Side-chain replacements in a minibinder against a TetR family regulator

The target was a TetR family transcriptional regulator from Methanomethylophilus alvi, and the sequence used may be just one domain of it.

Target sequence: MGRRPDPRTESTKMRIKKALLKYLCDSPFERITVKNICDSAGIDRGTFYTHYRNLSATLDEIIDEALEEEPSRRPYRCTLTDGQYNCPYGICDKVREHPEYGAVFFNESLTEKIIDRISSYSEAKYVASLTHQCDLSPEQARTLFLFQLNGCLAINRAAYRKGEKDWEETRDLVGGFIQGGLGRYKK

Starting binder, 67 residues: MEGFSLVDLAFILYDNGKGSIRTMERRLNQYSSEDADRILELLKKMSKESPEKFIELVQLASKLDAQ

Folding the sequences together gives this model.
Amino acid sequence: MGRRPDPRTESTKMRIKKALLKYLCDSPFERITVKNICDSAGIDRGTFYTHYRNLSATLDEIIDEALEEEPSRRPYRCTLTDGQYNCPYGICDKVREHPEYGAVFFNESLTEKIIDRISSYSEAKYVASLTHQCDLSPEQARTLFLFQLNGCLAINRAAYRKGEKDWEETRDLVGGFIQGGLGRYKK
Amino acid sequence: MEGFSLVDLAFILYDNGKGSIRTMERRLNQYSSEDADRILELLKKMSKESPEKFIELVQLASKLDAQ
Repeated sequence: MGRRPDPRTESTKMRIKKALLKYLCDSPFERITVKNICDSAGIDRGTFYTHYRNLSATLDEIIDEALEEEPSRRPYRCTLTDGQYNCPYGICDKVREHPEYGAVFFNESLTEKIIDRISSYSEAKYVASLTHQCDLSPEQARTLFLFQLNGCLAINRAAYRKGEKDWEETRDLVGGFIQGGLGRYKK
Repeated sequence: MEGFSLVDLAFILYDNGKGSIRTMERRLNQYSSEDADRILELLKKMSKESPEKFIELVQLASKLDAQ
């Protein structure tokens, strides 16, 4: 046996995650099997189960990695305070730099899960930021959070399918729209 | 640390910045108000699984920063 992997080869977890992302491009999550992933990753089932309890655990790790890499130079963000649109969800920049994450964020079988996960990462900070800077209740801020989140997913999904030729113009357009709308409530 | 408001410190703490807890406590001891006492109480109970406490903390911090 190879007692140690080649240092330049991908880790087993990385191969499993890449295989899942590949299948998500063309299949609903519920139709993907551990066998599919193992065949694609070049491993047996026993090896898969040493790393993950099931495919949902693999998916959760991919989503968490995509959402946890948002950098911050100030402790909080709000489109009103920066003078430019800052996506509180990080999806736009992440998918642009790592197109493979589009397979997760824009797979329709995962929409509810993606919304729930983004909300768990971003809703509190979005609501806190808006109620700090605007004459909005927490409930009103949650309403705007859902509005903006669903809209951002829709435009990112459209941009992902057409390529990213006009993304900067689209981001500027949407950012201006959101900033203008929120501006009427600014304290 | 200079130029950080109480709201700034609240966001740093929420992102697991351990240094901000003591800094926020020192800042809050300069206040004599129910809002400051409530923030101190929230700091003990705050977690990412309790986002409503963070939201309340920021609202109170915002009020104190405006003074």

The site was mostly helical, centred on the target's A124, K125, V127, A128, S129 and H132, with the loop residues R74, P75 and Y76 alongside. The binder began with V7, D8, F11, Y14 and D15 from its first helix against this surface, and F54, I55, V58 and S62 from its second. Every structure and outcome here was computed, and none was confirmed by experiment. Each candidate was built on, and compared with, the incumbent, meaning the best design up to that point.

1. G19R came out level with the starting design in the prediction. Neither the glycine nor the arginine, in the first helix, held a steady contact with the target. The pose shifted: the binder's Y14 reached the target's A124, and its R22 packed against and hydrogen-bonded to the target's Y121, while its S62 stopped packing on the target's H132. These changes may have offset each other. The starting design remained the incumbent.

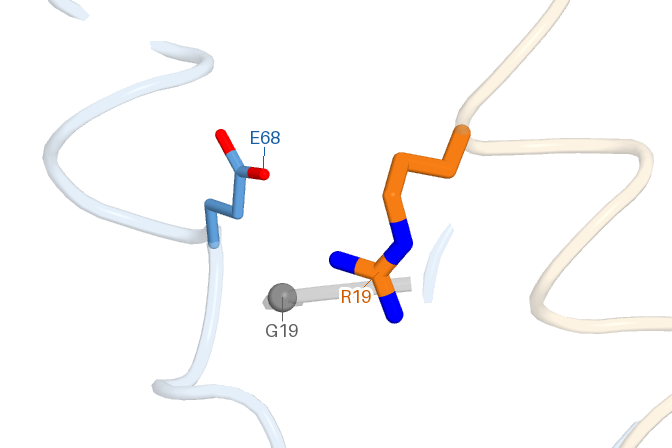
G19R near the target's E68, with the old binder laid onto the new pose; in the close-ups, old side chains are gray, new ones orange and target residues blue. The close-ups each come from a single predicted structure, whose polar contacts are dashed; some don't hold up in repeat predictions, and the text doesn't count them.

2. Y31H+A36S was predicted to improve binding. In the binder's loop, Y31 had no lasting contact and H31 only grazed the target's R53, while position 36 in the second helix made none with either side chain. The gains lay elsewhere: the binder's Y14 and R22 settled against the target's A124 and Y121, respectively, and its N29 formed a backbone-to-backbone hydrogen bond with the target's R53. That suggests an indirect effect on how the binder sat, though neither replacement can be credited alone. Both were carried forward.

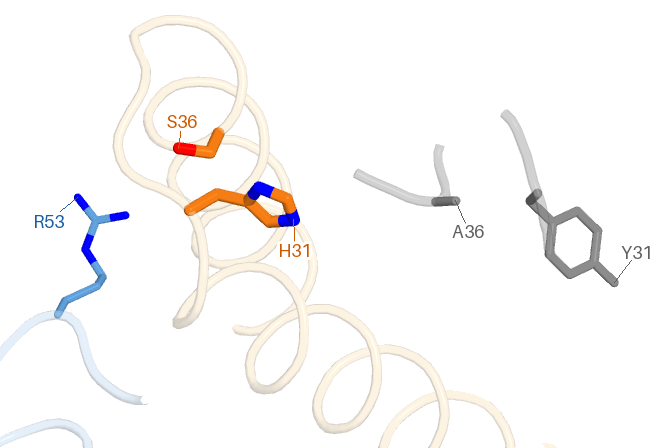
Y31H+A36S and the target's R53, with the old binder laid onto the new pose.

3. D8E came out far behind in the prediction. The aspartate, in the first helix, had rested against the target's P75, and with glutamate the model could no longer place the binder reliably. The replacement keeps the charge and adds only a methylene group, so length may matter beside this target loop, although the old contact hardly explains so large a loss. D8 stayed.

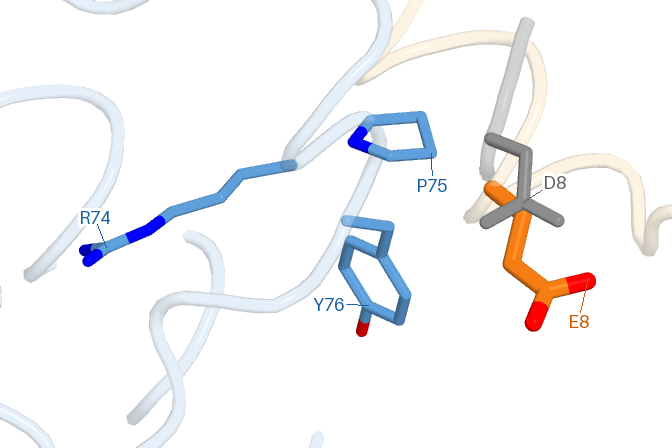
D8E beside the target's R74, P75 and Y76.

4. G19R+Q59M made the binder more likely to bind, by the model. Where glycine had made no steady contact, R19 just brushed the target's E69. In the second helix, Q59 had only skimmed the target's T131 and P138, whereas M59 packed against P138. A flexible, nonpolar methionine suits a proline ring, which makes it a tempting explanation. However, the earlier neutral result for G19R came from a different background, and Q59M was never tested alone. The pair entered the incumbent together.

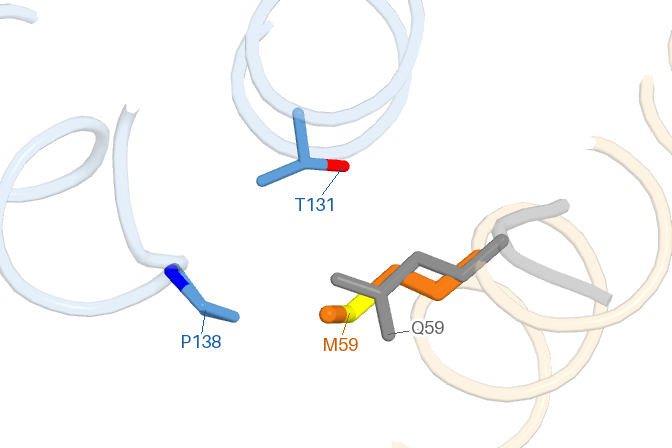
Q59M with the target's T131 and P138.

5. I55Y was predicted to impair binding. The isoleucine, in the second helix, lay against the target's A124 and V127; tyrosine kept these contacts and extended to A128 and P138. The binder's D8 also gained a salt bridge to the target's R74. But the binder's K18 lost its hydrogen bond to the backbone of the target's S120, and its S62 no longer packed on the target's H132. The bulky ring may have nudged the helix out of its seat, so touching more of the target did not mean fitting it better. I55 was retained.

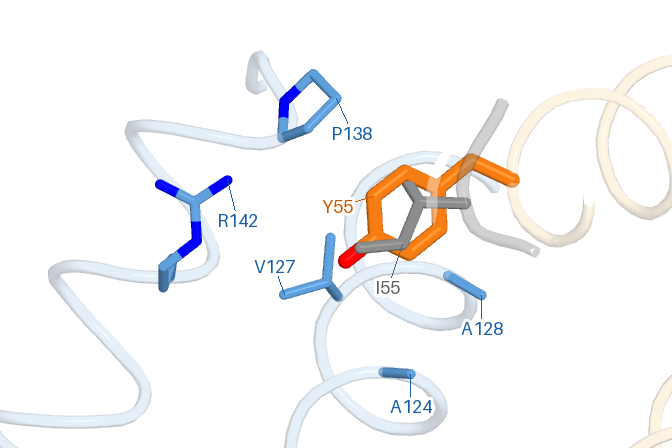
I55Y among the target's A124, V127, A128, P138 and R142.

6. Q30E was predicted to be tolerated, with no real gain. The glutamine, at the end of the first helix, had leaned on the target's K13, and glutamate turned that contact into a salt bridge. Opposite charges are a natural match, but an exposed ion pair competes with water and often contributes little, which may have been the case here. The incumbent did not change.

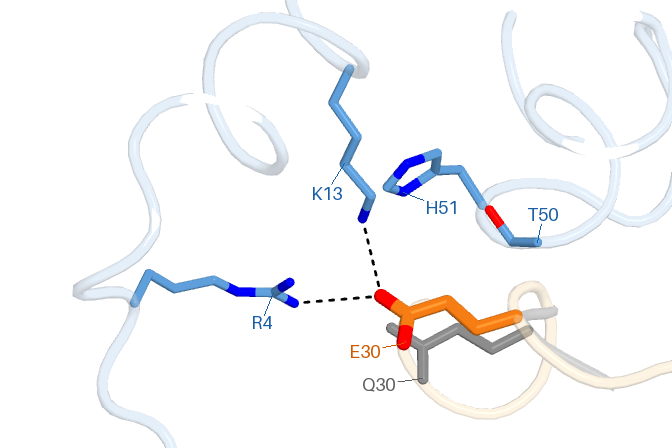
Q30E with the target's R4, K13, T50 and H51.

7. D15L+R22F was predicted to be severely damaging. Both positions are in the first helix. D15 had packed against the target's K125 and formed a salt bridge with it, while R22 had lain against the target's D64 and Y121 and hydrogen-bonded to Y121. The candidate had no dependable pose. Leucine cannot pair with a lysine's charge, and phenylalanine cannot donate arginine's hydrogen bond, so either loss or both could have been responsible. Neither replacement was kept.

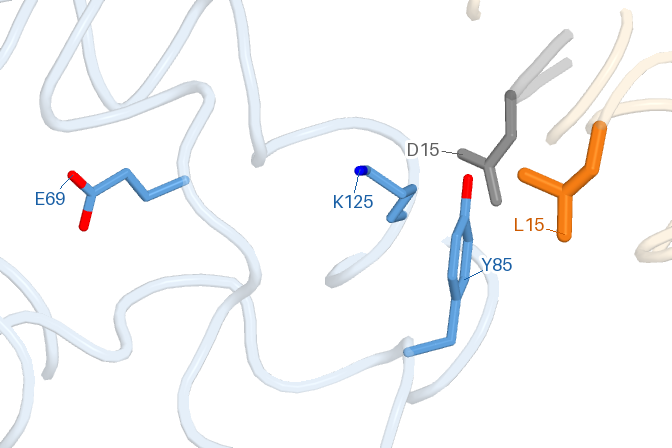
D15L near the target's E69, Y85 and K125.

8. V7N+S62T left the binder much less likely to bind, by the model. V7 in the first helix and S62 in the second had both packed on the target's H132, with the serine also hydrogen-bonding to it. After the change, the binder's position was uncertain. Asparagine puts a polar amide where a nonpolar group had met the histidine ring, and threonine keeps the hydroxyl but adds a methyl that might crowd it. Their effects could not be separated, and the incumbent stood.

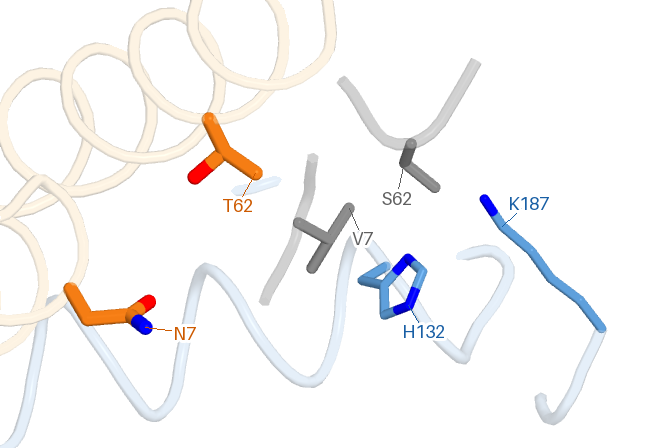
V7N+S62T with the target's H132 and K187, the variant laid onto the earlier design's pose.

9. Y14F+E52K fell far behind the incumbent in the prediction. Y14, in the first helix, had packed on the target's A124 and K125, and E52, in the second, had formed a salt bridge with the target's R142. No convincing complex emerged. Phenylalanine preserves the ring but drops the hydroxyl, while lysine brings a positive charge toward an arginine. Repulsion is a plausible cause, though a role for the hydroxyl could not be excluded. Both replacements were discarded.

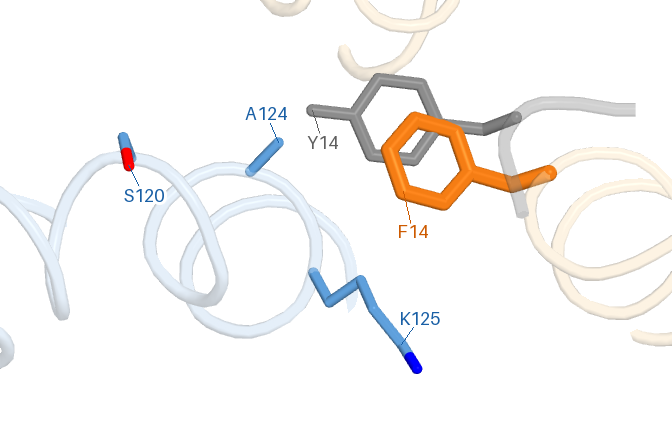
Y14F beside the target's S120, A124 and K125.

10. R19M+I55M was predicted to impair binding heavily. The binder's R19 had made only glancing contact with the target's E69, whereas its I55 had been seated on the target's A124 and V127. The model found no trustworthy arrangement for the candidate. As with tyrosine, losing isoleucine's compact, branched shape may have spoiled the fit, but removing the charge at position 19 could also have mattered. The incumbent kept R19 and I55.

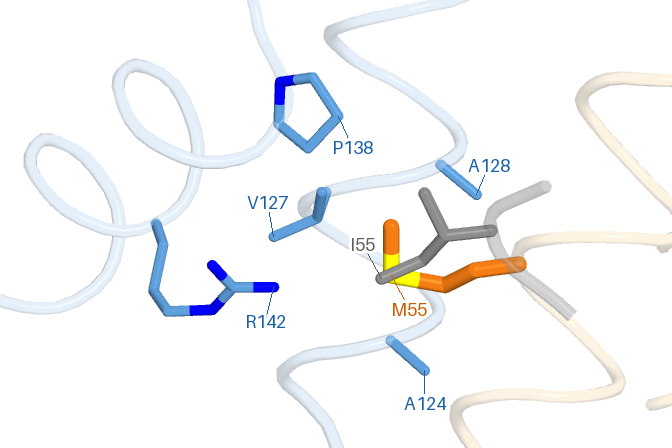
I55M among the target's A124, V127, A128, P138 and R142.

11. K18Q was predicted to be advantageous. The lysine, in the first helix, had hydrogen-bonded to the backbone of the target's S120, and the glutamine made no steady contact. The binder also lost the packing of D15 on the target's K125 and the salt bridge from E52 to the target's R142. Since these changes were all losses, the contacts do not explain the gain. K18Q joined the incumbent.

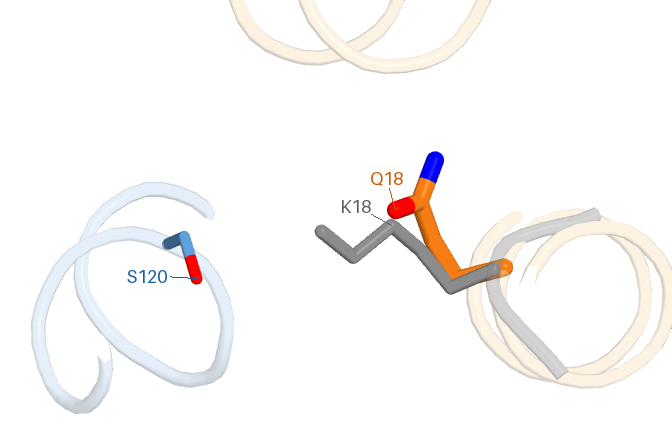
K18Q and the target's S120.

12. E2D made no appreciable difference in the prediction. This position lies in the loop at the binder's N-terminus, and neither acid engaged the target. Shortening a side chain away from the interface, with its charge intact, would be expected to do little. E2 stayed.

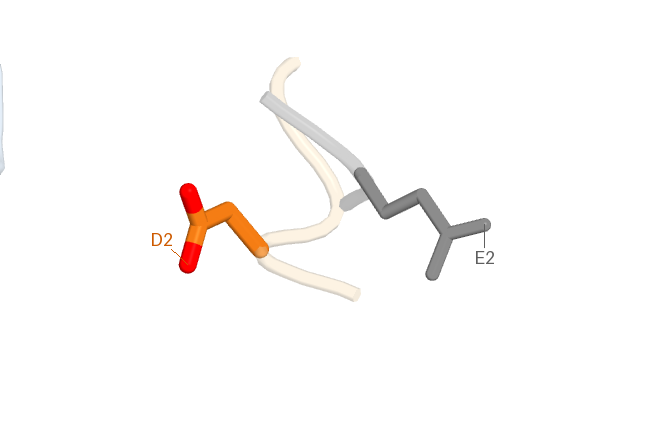
E2D, with the old binder laid onto the new pose and no target residue near enough to draw.

13. Q30E, now on the updated incumbent, again came out about even in the prediction. The glutamine had been in faint contact with the target's K13, T50 and H51, and glutamate once more formed a salt bridge with K13. The binder's R22 also gained a salt bridge to the target's E68, and its S36 a hydrogen bond to the target's R53. Extra polar contacts in this region apparently added little, and the replacement was not adopted.

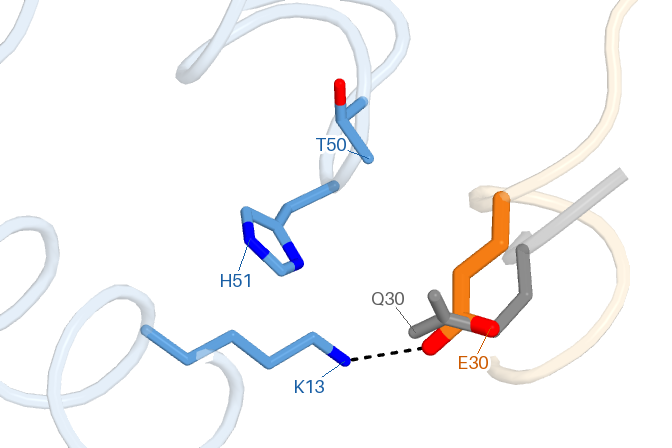
Q30E with the target's K13, T50 and H51.

14. E52Q was predicted to be neutral. By then the binder's E52 was only marginally in touch with the target's R142, and glutamine made no steady contact. The negative charge therefore seemed dispensable in this background, which does not show that a positive one would be tolerated. The incumbent kept E52.

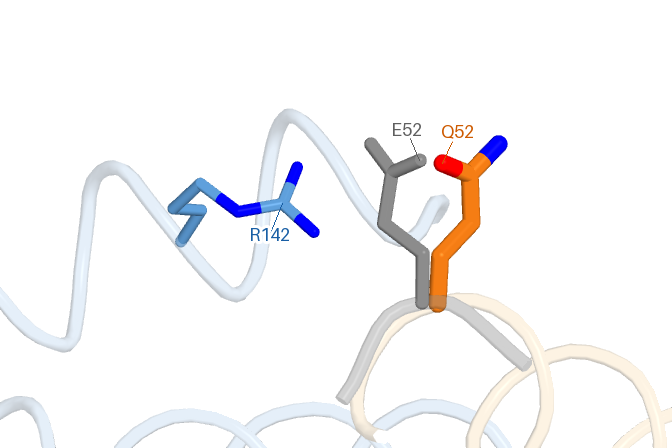
E52Q and the target's R142.

15. P51D came out ahead in the prediction. Proline and aspartate both packed on the target's A124, so the contacts offer no clear reason. Position 51 is near the start of a helical stretch in the binder, where aspartate can interact favorably with exposed backbone amides and allows more backbone freedom than proline. A subtle local adjustment is thus possible. The replacement was carried forward.

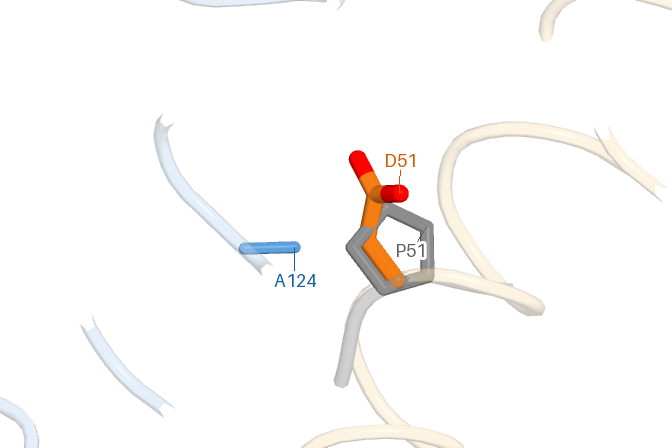
P51D against the target's A124.

16. Y14D was predicted to be highly damaging. The binder's tyrosine had covered the target's A124 and K125, and with aspartate no reliable pose remained. A short, charged side chain cannot supply the broad surface that a ring offers to an alanine and the aliphatic part of a lysine. Losing that packing probably outweighed any attraction to the lysine's charge. Y14 was retained.

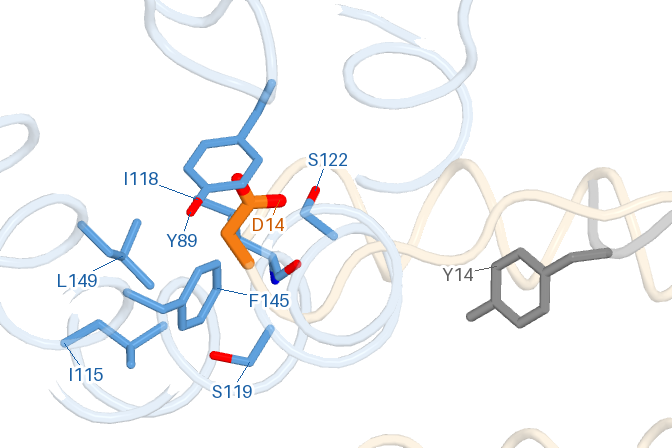
Y14D, with the variant laid onto the earlier design's pose and the target's Y89, I115, I118, S119, S122, F145 and L149 drawn.

The best design overall was candidate 15, carrying K18Q+G19R+Y31H+A36S+P51D+Q59M. It came out far ahead of the starting design in the prediction, and its interface was modelled with confidence.

Final binder: MEGFSLVDLAFILYDNGQRSIRTMERRLNQHSSEDSDRILELLKKMSKESDEKFIELVMLASKLDAQ

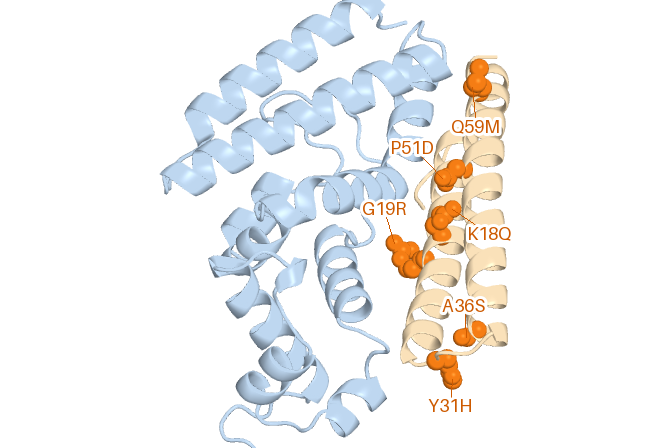
The whole final complex, with the target pale blue, the binder pale orange and the side chains that differ from the start as orange spheres.

For this target, the predictions favored aromatic and compact nonpolar side chains over the helix running from A124 to H132. In the final model, the binder's F11 lay across the target's P75, Y76, K125, A128 and S129, its F54 covered A124, K125 and A128, and its V58 met A128, although these three binder positions were never varied. The direct comparisons favored tyrosine over aspartate at binder position 14, isoleucine over tyrosine at 55, and aspartate over glutamate at 8. Glutamine at 18 and aspartate at 51 were also preferred, for reasons the contacts left open.

Evidence from paired replacements was less specific. It supported keeping the binder's nonpolar V7 and small, hydrogen-bonding S62 at the target's H132, its acidic D15 at the target's K125, and its hydrogen-bond donor R22 at the target's Y121. The binder's M59, against the target's P138, was favored together with R19, as was H31 with S36. At the edge, the binder's R26 and D37 formed untested salt bridges with the target's E68 and R53, respectively, while adding one to the target's K13 brought no predicted benefit. The predictions argued against a bulky ring at binder position 55 or a short acid at 14 and, more tentatively, against making 15 and 22 nonpolar or pointing a positive charge at the target's R142.